Edits to a minibinder against RsfS

The target was the bacterial ribosomal silencing factor RsfS.

Target sequence: MAGRIASIASDRKAIDLVVVDLRGMVGYTDFFVVCSGNTERQTKAIHDAVYRELKDGAALLPRRSEGLGEARWILLDYLDVVLHVFTPDAREFYRLENLWGDAPKRVVE

Starting binder sequence: QELSERDFSSPNAGQAIAVLRLFLRISEDFEEEEAERKARQIVERLAEQNPELRDAAEEALRFFRELRQ

In silico complex, binder last:
């Protein structure tokens, strides 16, 4: 599922898209998918594409969605995979992907 | 998110907020006692792998506990 989410985000022009493998590290999720949209509008567009395509194509809804108001950091929680969509300045401020610096990461083109 | 970056004293406030959001996610999945145990495990794992983040992780845990009281 992480690959599917990454593919949808990439098709919607997500920037600096990375899949972080957290299996065996934290015990509450298996993967983060982390990416950027250059503007709050673009982060919302990425969110909407992932939400709609998983809902319509796989009948999957996130357990929770956060951050749509300001759209500087949007989170979609699909239990085993969590999508994070940042503006570039928010990504640098929070540095979420650096929390687990030794976790395997895959850059998605 | 109920707290702002100015409420955190750690020099790594952004990462403390990120850790706090993870703890809040855990509280959705688990009962209070188990959520507390998992949050402690995460703090120890983060500090082990990134000792410079211990203060930020501990600050996030303190806010997590306060929000539940």
């Amino acid at each position: 599922m992480a690959g599917r989410i990454a593919s949808i985000a990439s098709d919607r022009k997500a920037i600096d898209l990375v899949v972080v493998d957290l299996r065996g590290m934290v015990g509450y999720t298996d993967f983060f998918v982390v990416c950027s949209g250059n503007t709050e509008r673009q982060t919302k567009a990425i969110h909407d594409a992932v939400y709609r395509e998983l809902k319509d194509g796989a009948a999957l809804l996130p357990r929770r969605s956060e951050g749509l108001g300001e759209a500087r950091w949007i989170l979609l929680d699909y239990l085993d995979v969590v999508l994070h969509v940042f503006t570039p300045d928010a990504r640098e401020f929070y540095r979420l992907e650096n929390l687990w610096g030794d976790a395997p990461k895959r850059v998605v083109e | 998110q109920e707290l702002s970056e100015r409420d955190f004293s750690s020099p790594n406030a952004g990462q403390a907020i990120a850790v706090l959001r993870l703890f809040l996610r855990i509280s959705e999945d688990f009962e209070e006692e188990e959520a507390e145990r998992k949050a402690r495990q995460i703090v120890e794992r983060l500090a082990e792998q990134n000792p410079e983040l211990r203060d930020a992780a501990e600050e996030a845990l303190r806010f997590f506990r306060e929000l539940r009281q």

All structures and rankings here were computed, and no affinity was measured.

The variant Leu22Phe + Glu28Asp + Leu53Lys ranked lower than the starting design, which remained the parent. In the binder's first helix, Leu22 had rested against target Tyr28, Phe32 and Trp100, and Glu28 against target Arg64. Leu53, in the third helix, had touched target Leu99. The variant could not be placed confidently on the target, so its new contacts were unknown. Crowding by phenylalanine, the shorter reach of aspartate and a charge beside Leu99 were all possible causes.

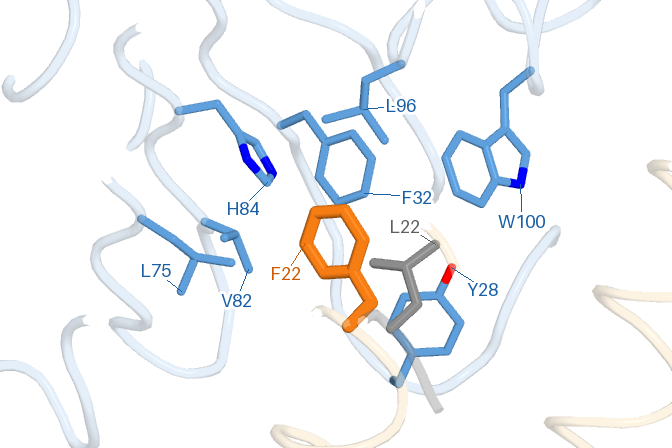
Leu22Phe is shown with target residues including Tyr28, Phe32 and Trp100, with the old side chain in gray, the new one in orange and the target's residues in blue. Dashes in these pictures mark polar contacts in a single prediction; some don't hold up in repeat predictions, and the text doesn't count them.

Ile26Ala also ranked lower and was dropped. The binder's Ile26, in the first helix, had lain against target Tyr28, and the variant had no reliable pose. A methyl group covers much less of an aromatic ring than isoleucine does, so lost nonpolar contact was a reasonable explanation.

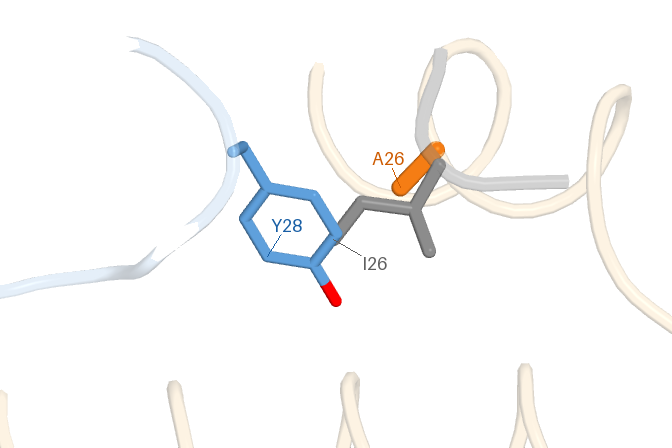
Ile26Ala is shown beside target Tyr28.

With Gln1Glu, the design ranked far lower than the parent and was discarded. The binder's N-terminal glutamine had made no consistent contact with the target, and the glutamate variant yielded no dependable model of the complex. The edit added a negative charge, but the contacts did not explain so large a drop.

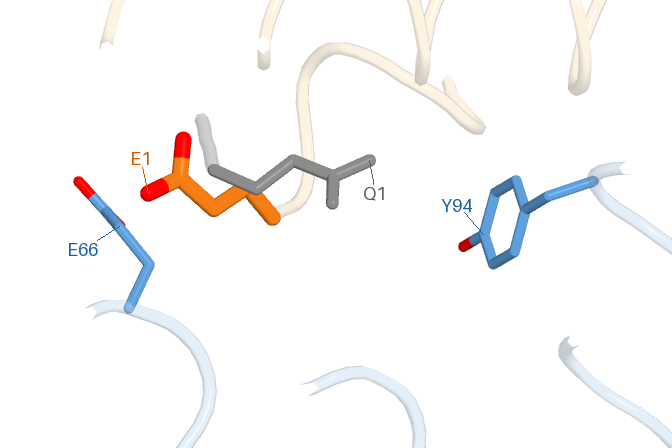
Gln1Glu is shown with target Glu66 and Tyr94.

Arg21Gln ranked lower, leaving the parent unchanged. From the binder's first helix, Arg21 had formed a salt bridge with target Glu66 while lying against Trp73 and Leu75. The variant's position on the target was uncertain. Glutamine is shorter and neutral, so it probably could not replace a side chain that served both an acidic partner and a nonpolar surface.

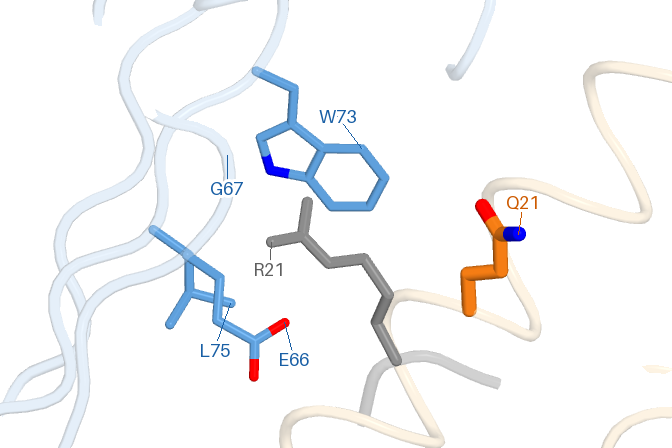
Arg21Gln is shown with target Glu66, Trp73 and Leu75.

Leu53Asn ranked lower as well and was not kept. It put a small polar amide where the binder's leucine had met target Leu99, and no trustworthy pose emerged. Both asparagine here and lysine in the earlier combination were consistent with a preference for a nonpolar residue, whether for touching the target or for supporting the binder's own fold.

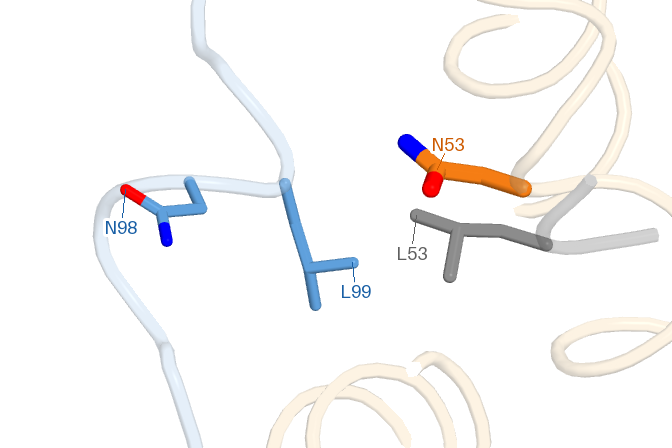
Leu53Asn is shown with target Asn98 and Leu99.

Leu46Ile ranked higher and became the parent. In the binder's second helix, Leu46 had touched target Leu99 and Trp100, whereas isoleucine touched only Trp100. Binder Asn50 gained a hydrogen bond to the backbone of target Asn98, while binder Leu22 lost contact with target Tyr28 and binder Gln49 lost its hydrogen bond to target Asp102. Isoleucine keeps leucine's size and nonpolar character but branches nearer the backbone, which may have seated the helix differently. The mixed contact changes gave no clear reason for the gain.

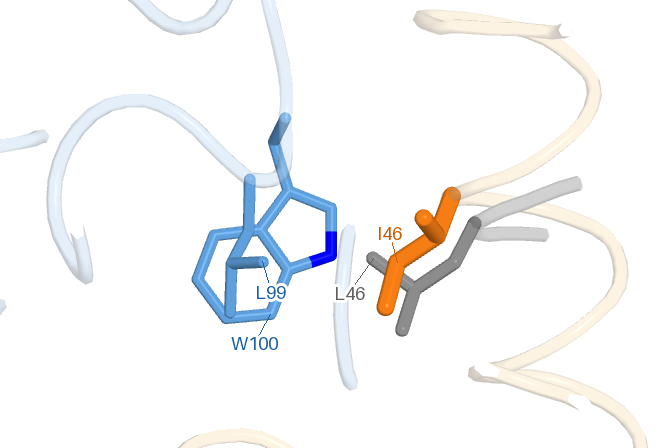
Leu46Ile is shown with target Leu99 and Trp100.

The variant Ile17Glu ranked lower than this new parent and was set aside. Ile17, in the binder's first helix, had rested on target Tyr94, and the variant could not be positioned with confidence. Exchanging a hydrocarbon for a carboxylate may have cost nonpolar contact that this particular parent relied on.

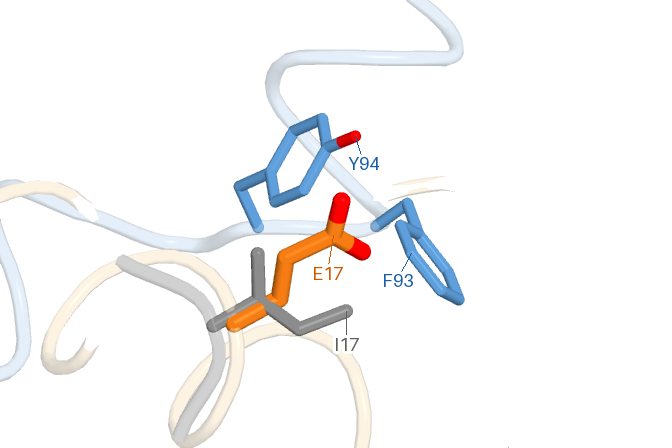
Ile17Glu is shown with target Phe93 and Tyr94.

Gln15Ile + Leu22Phe ranked far lower, and neither edit was retained. In the first helix, binder Gln15 had hydrogen-bonded to the backbone of target Arg95 and lain against Arg95 and Leu99, while binder Leu22 had touched target Phe32 and Trp100. No reliable pose was obtained. An isoleucine side chain cannot make that hydrogen bond, and phenylalanine may have been too bulky among the target's rings. Both variants carrying Leu22Phe had ranked lower, but neither isolated it.

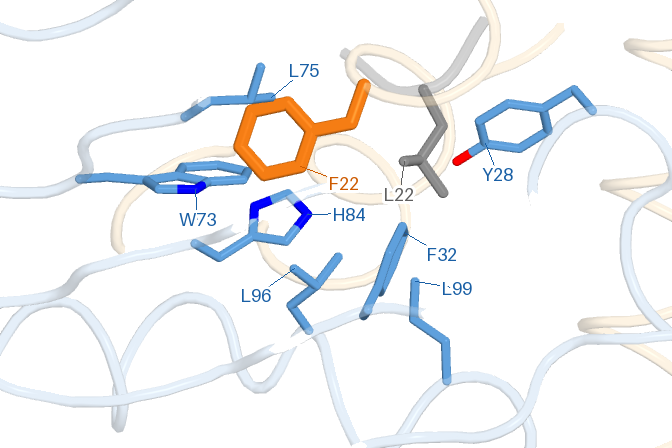
Leu22Phe is shown with the variant laid onto the parent's pose, among target residues including Tyr28, Phe32, Trp73 and Leu96.

Val19Leu ranked higher and was carried forward. This position in the binder's first helix touched target Leu99 both before and after the edit. Binder Ile42 gained contact with target Trp100, and binder Asn50 lost its hydrogen bond to the backbone of target Asn98. Leucine reaches farther than valine and is better suited to a helix, so it may have filled the space beside Leu99 more completely or steadied the helix.

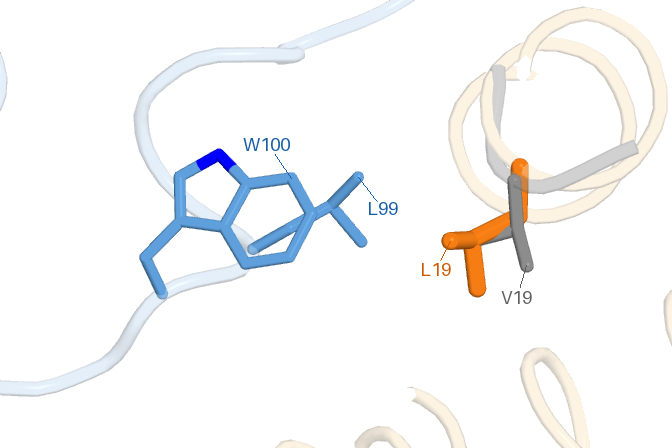
Val19Leu is shown with target Leu99 and Trp100.

The combination Ile17Glu + Glu31Ser + Asn50Gln ranked higher and replaced the parent. Binder Ile17 had touched target Phe93 and Tyr94; glutamate kept the Tyr94 contact and added a hydrogen bond to it. Binder position 31, in a loop, had no lasting target contact in either form. In the loop after the second helix, binder Asn50 had hydrogen-bonded to the backbone of target Leu99, and the longer glutamine bonded to the backbones of both Asn98 and Leu99 while touching Gly101. Binder Arg25 and Leu53 lost their contacts with target Leu75 and Leu99, respectively. The extra reach of Gln50 was a plausible benefit, although no edit could be credited individually. Since Ile17Glu alone had lowered the rank of an earlier parent, its effect either depended on context or was outweighed here.

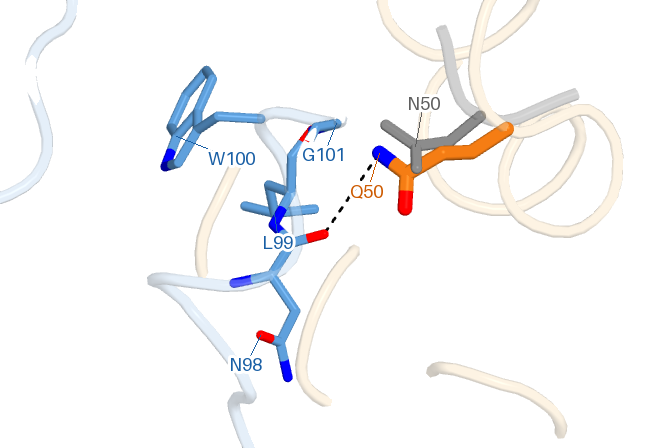
Asn50Gln is shown with target Asn98, Leu99, Trp100 and Gly101.

Asp7His + Glu36Asp also ranked higher, and both edits passed into the parent. Binder position 7 lay in the N-terminal loop and position 36 in the second helix, and neither engaged the target consistently before or after. The pair removed a negative charge and shortened an acidic side chain, but the contacts offered no explanation for the improvement.

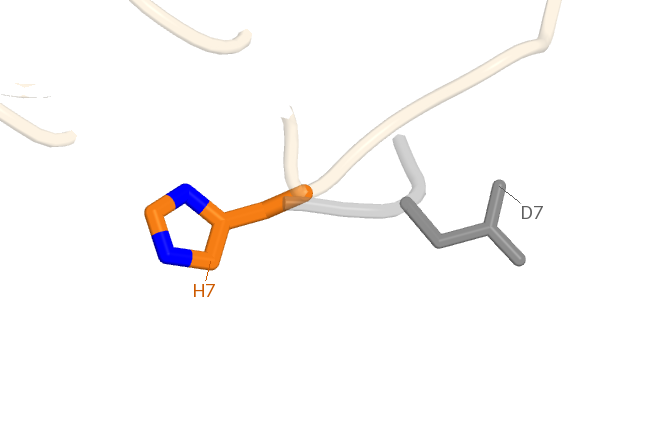
Asp7His is shown with no target residue close enough to be drawn.

Glu5Ala + Glu32Pro + Gln49Lys ranked lower and was not adopted. Binder Glu5 had no stable target contact in the parent, and alanine only grazed target Phe93. Binder position 32, in the second helix, stayed clear of the interface. Farther along that helix, Gln49 had hydrogen-bonded to target Asp102, which lysine scarcely reached despite its opposite charge. Binder Glu17 regained a hydrogen bond to target Tyr94, and binder Leu53 again touched target Leu99. However, binder Arg21 lost its hydrogen bond to the backbone of target Trp73, and binder Leu22 and Ile46 lost contact with target Leu96 and Leu99, respectively. These losses suggested a less favorable fit, though the responsible edit could not be identified.

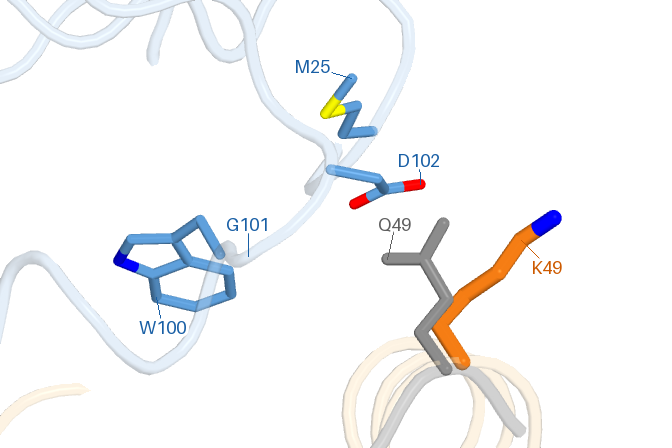
Gln49Lys is shown with target Met25, Trp100, Gly101 and Asp102.

Phe30Arg ranked lower, so the parent stood. Phe30, in the loop following the binder's first helix, had packed against target Tyr28, while arginine made only marginal contact with target Gly27. Binder Lys38 also lost its hydrogen bond to the Gly27 backbone, and binder Ile46 its contact with target Leu99. New interactions of binder Glu17 with target Tyr94 and binder Glu28 with target Arg64 evidently did not compensate. As with Ile26Ala, the result suggested that Tyr28 favored a substantial nonpolar partner.

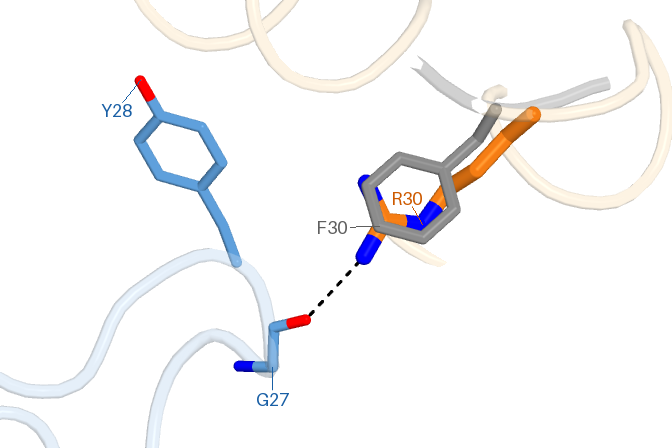
Phe30Arg is shown with target Gly27 and Tyr28.

Arg25Glu + Ile42Met ranked about level with the parent, which was retained. In the first helix, binder Arg25 had formed a salt bridge with target Glu66 while sitting near the positive Arg64. Glutamate reversed this arrangement, pairing with Arg64 and lying near the negative Glu66, and it also touched Leu75. In the second helix, binder Met42 kept isoleucine's contacts with target Val26 and Trp100 and added Tyr28. Binder Ile46 gained contact with target Trp100, but binder Arg21 and Glu28 lost their salt bridges to target Glu66 and Arg64, respectively. Either charge at position 25 thus met both attraction and repulsion, and the pair's gains and losses may have cancelled.

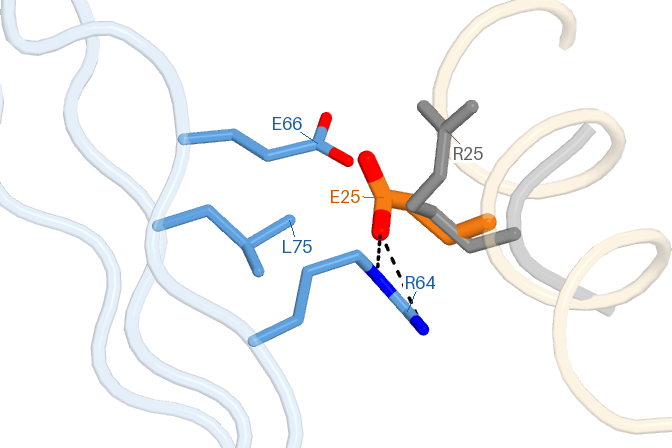
Arg25Glu is shown with target Arg64, Glu66 and Leu75.

Glu48Ser + Gln49Lys + Arg68Met left the rank essentially unchanged and was not carried forward. Binder positions 48 and 68, in the second and third helices, had no persistent target contact with either side chain. Binder Lys49 lay against target Asp102 without the hydrogen bond that glutamine had made. That bond therefore seemed dispensable in this combination, and Gln49Lys was unlikely to be the whole reason that the earlier variant containing it ranked lower.

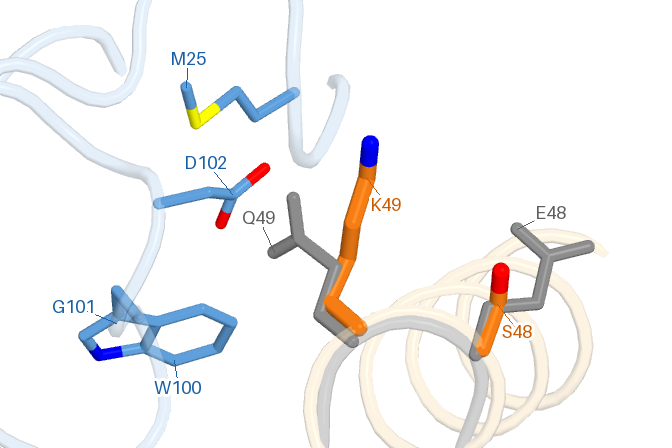
Gln49Lys and Glu48Ser are shown with target Met25, Trp100, Gly101 and Asp102.

Leu19Gln + Lys38Glu ranked far lower and was discarded. Binder Gln19 still touched target Leu99, but brought a polar amide to a nonpolar surface. In the binder's second helix, Lys38 had donated a hydrogen bond to the backbone of target Gly27; glutamate, which cannot donate to a carbonyl, made no steady contact. Binder Gln15 lost both its bond to the backbone of target Arg95 and its contact with Leu99. Binder Arg25 shifted from target Glu66 to a salt bridge with Asp77, close to the like-charged Arg63. Either edit, or both, could have caused the drop.

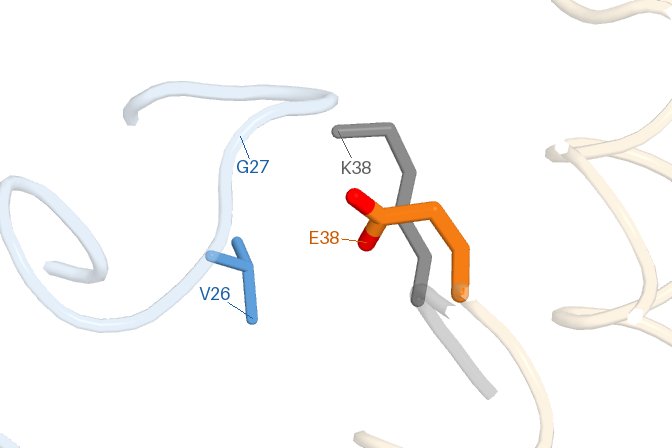
Lys38Glu is shown with target Val26 and Gly27.

The best design overall was Asp7His + Ile17Glu + Val19Leu + Glu31Ser + Glu36Asp + Leu46Ile + Asn50Gln. It ranked far higher than the starting design, and its interface was predicted with confidence.

Final binder sequence: QELSERHFSSPNAGQAEALLRLFLRISEDFSEEEADRKARQIVERIAEQQPELRDAAEEALRFFRELRQ

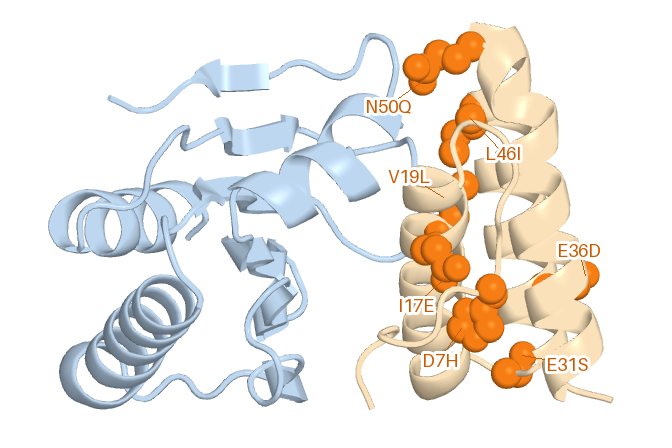
The whole final complex is shown with the target in pale blue, the binder in pale orange and the side chains that differ from the start as orange spheres.

Taken together, the predictions favored a binder that covered the target's nonpolar surface with medium-sized aliphatic side chains: Leu19 and Ile46 at target Leu99, Leu22 among target Phe32, Leu96 and Trp100, and Ile42 at target Val26 and Trp100. Target Tyr28 was best served by the binder's bulky, nonpolar Ile26 and Phe30. Around this core, the favored design paired binder Arg21 with target Glu66 and Trp73, and binder Glu28 and Asp29 with the basic patch at target Arg63 and Arg64. It also reached the target's backbone with long hydrogen-bonding side chains, namely Gln15 at Arg95, Lys38 at Gly27, and Gln50 at Asn98 and Leu99. Binder positions 25, 42 and 49 appeared more tolerant, at least in the combinations tried.

The predictions argued against shrinking binder position 26, putting arginine at 30, neutralizing Arg21, placing a polar residue at 53 or introducing glutamate at the N-terminus. Isoleucine at 15, phenylalanine at 22, glutamine at 19 and glutamate at 38 also warranted caution, although each was seen only alongside other edits.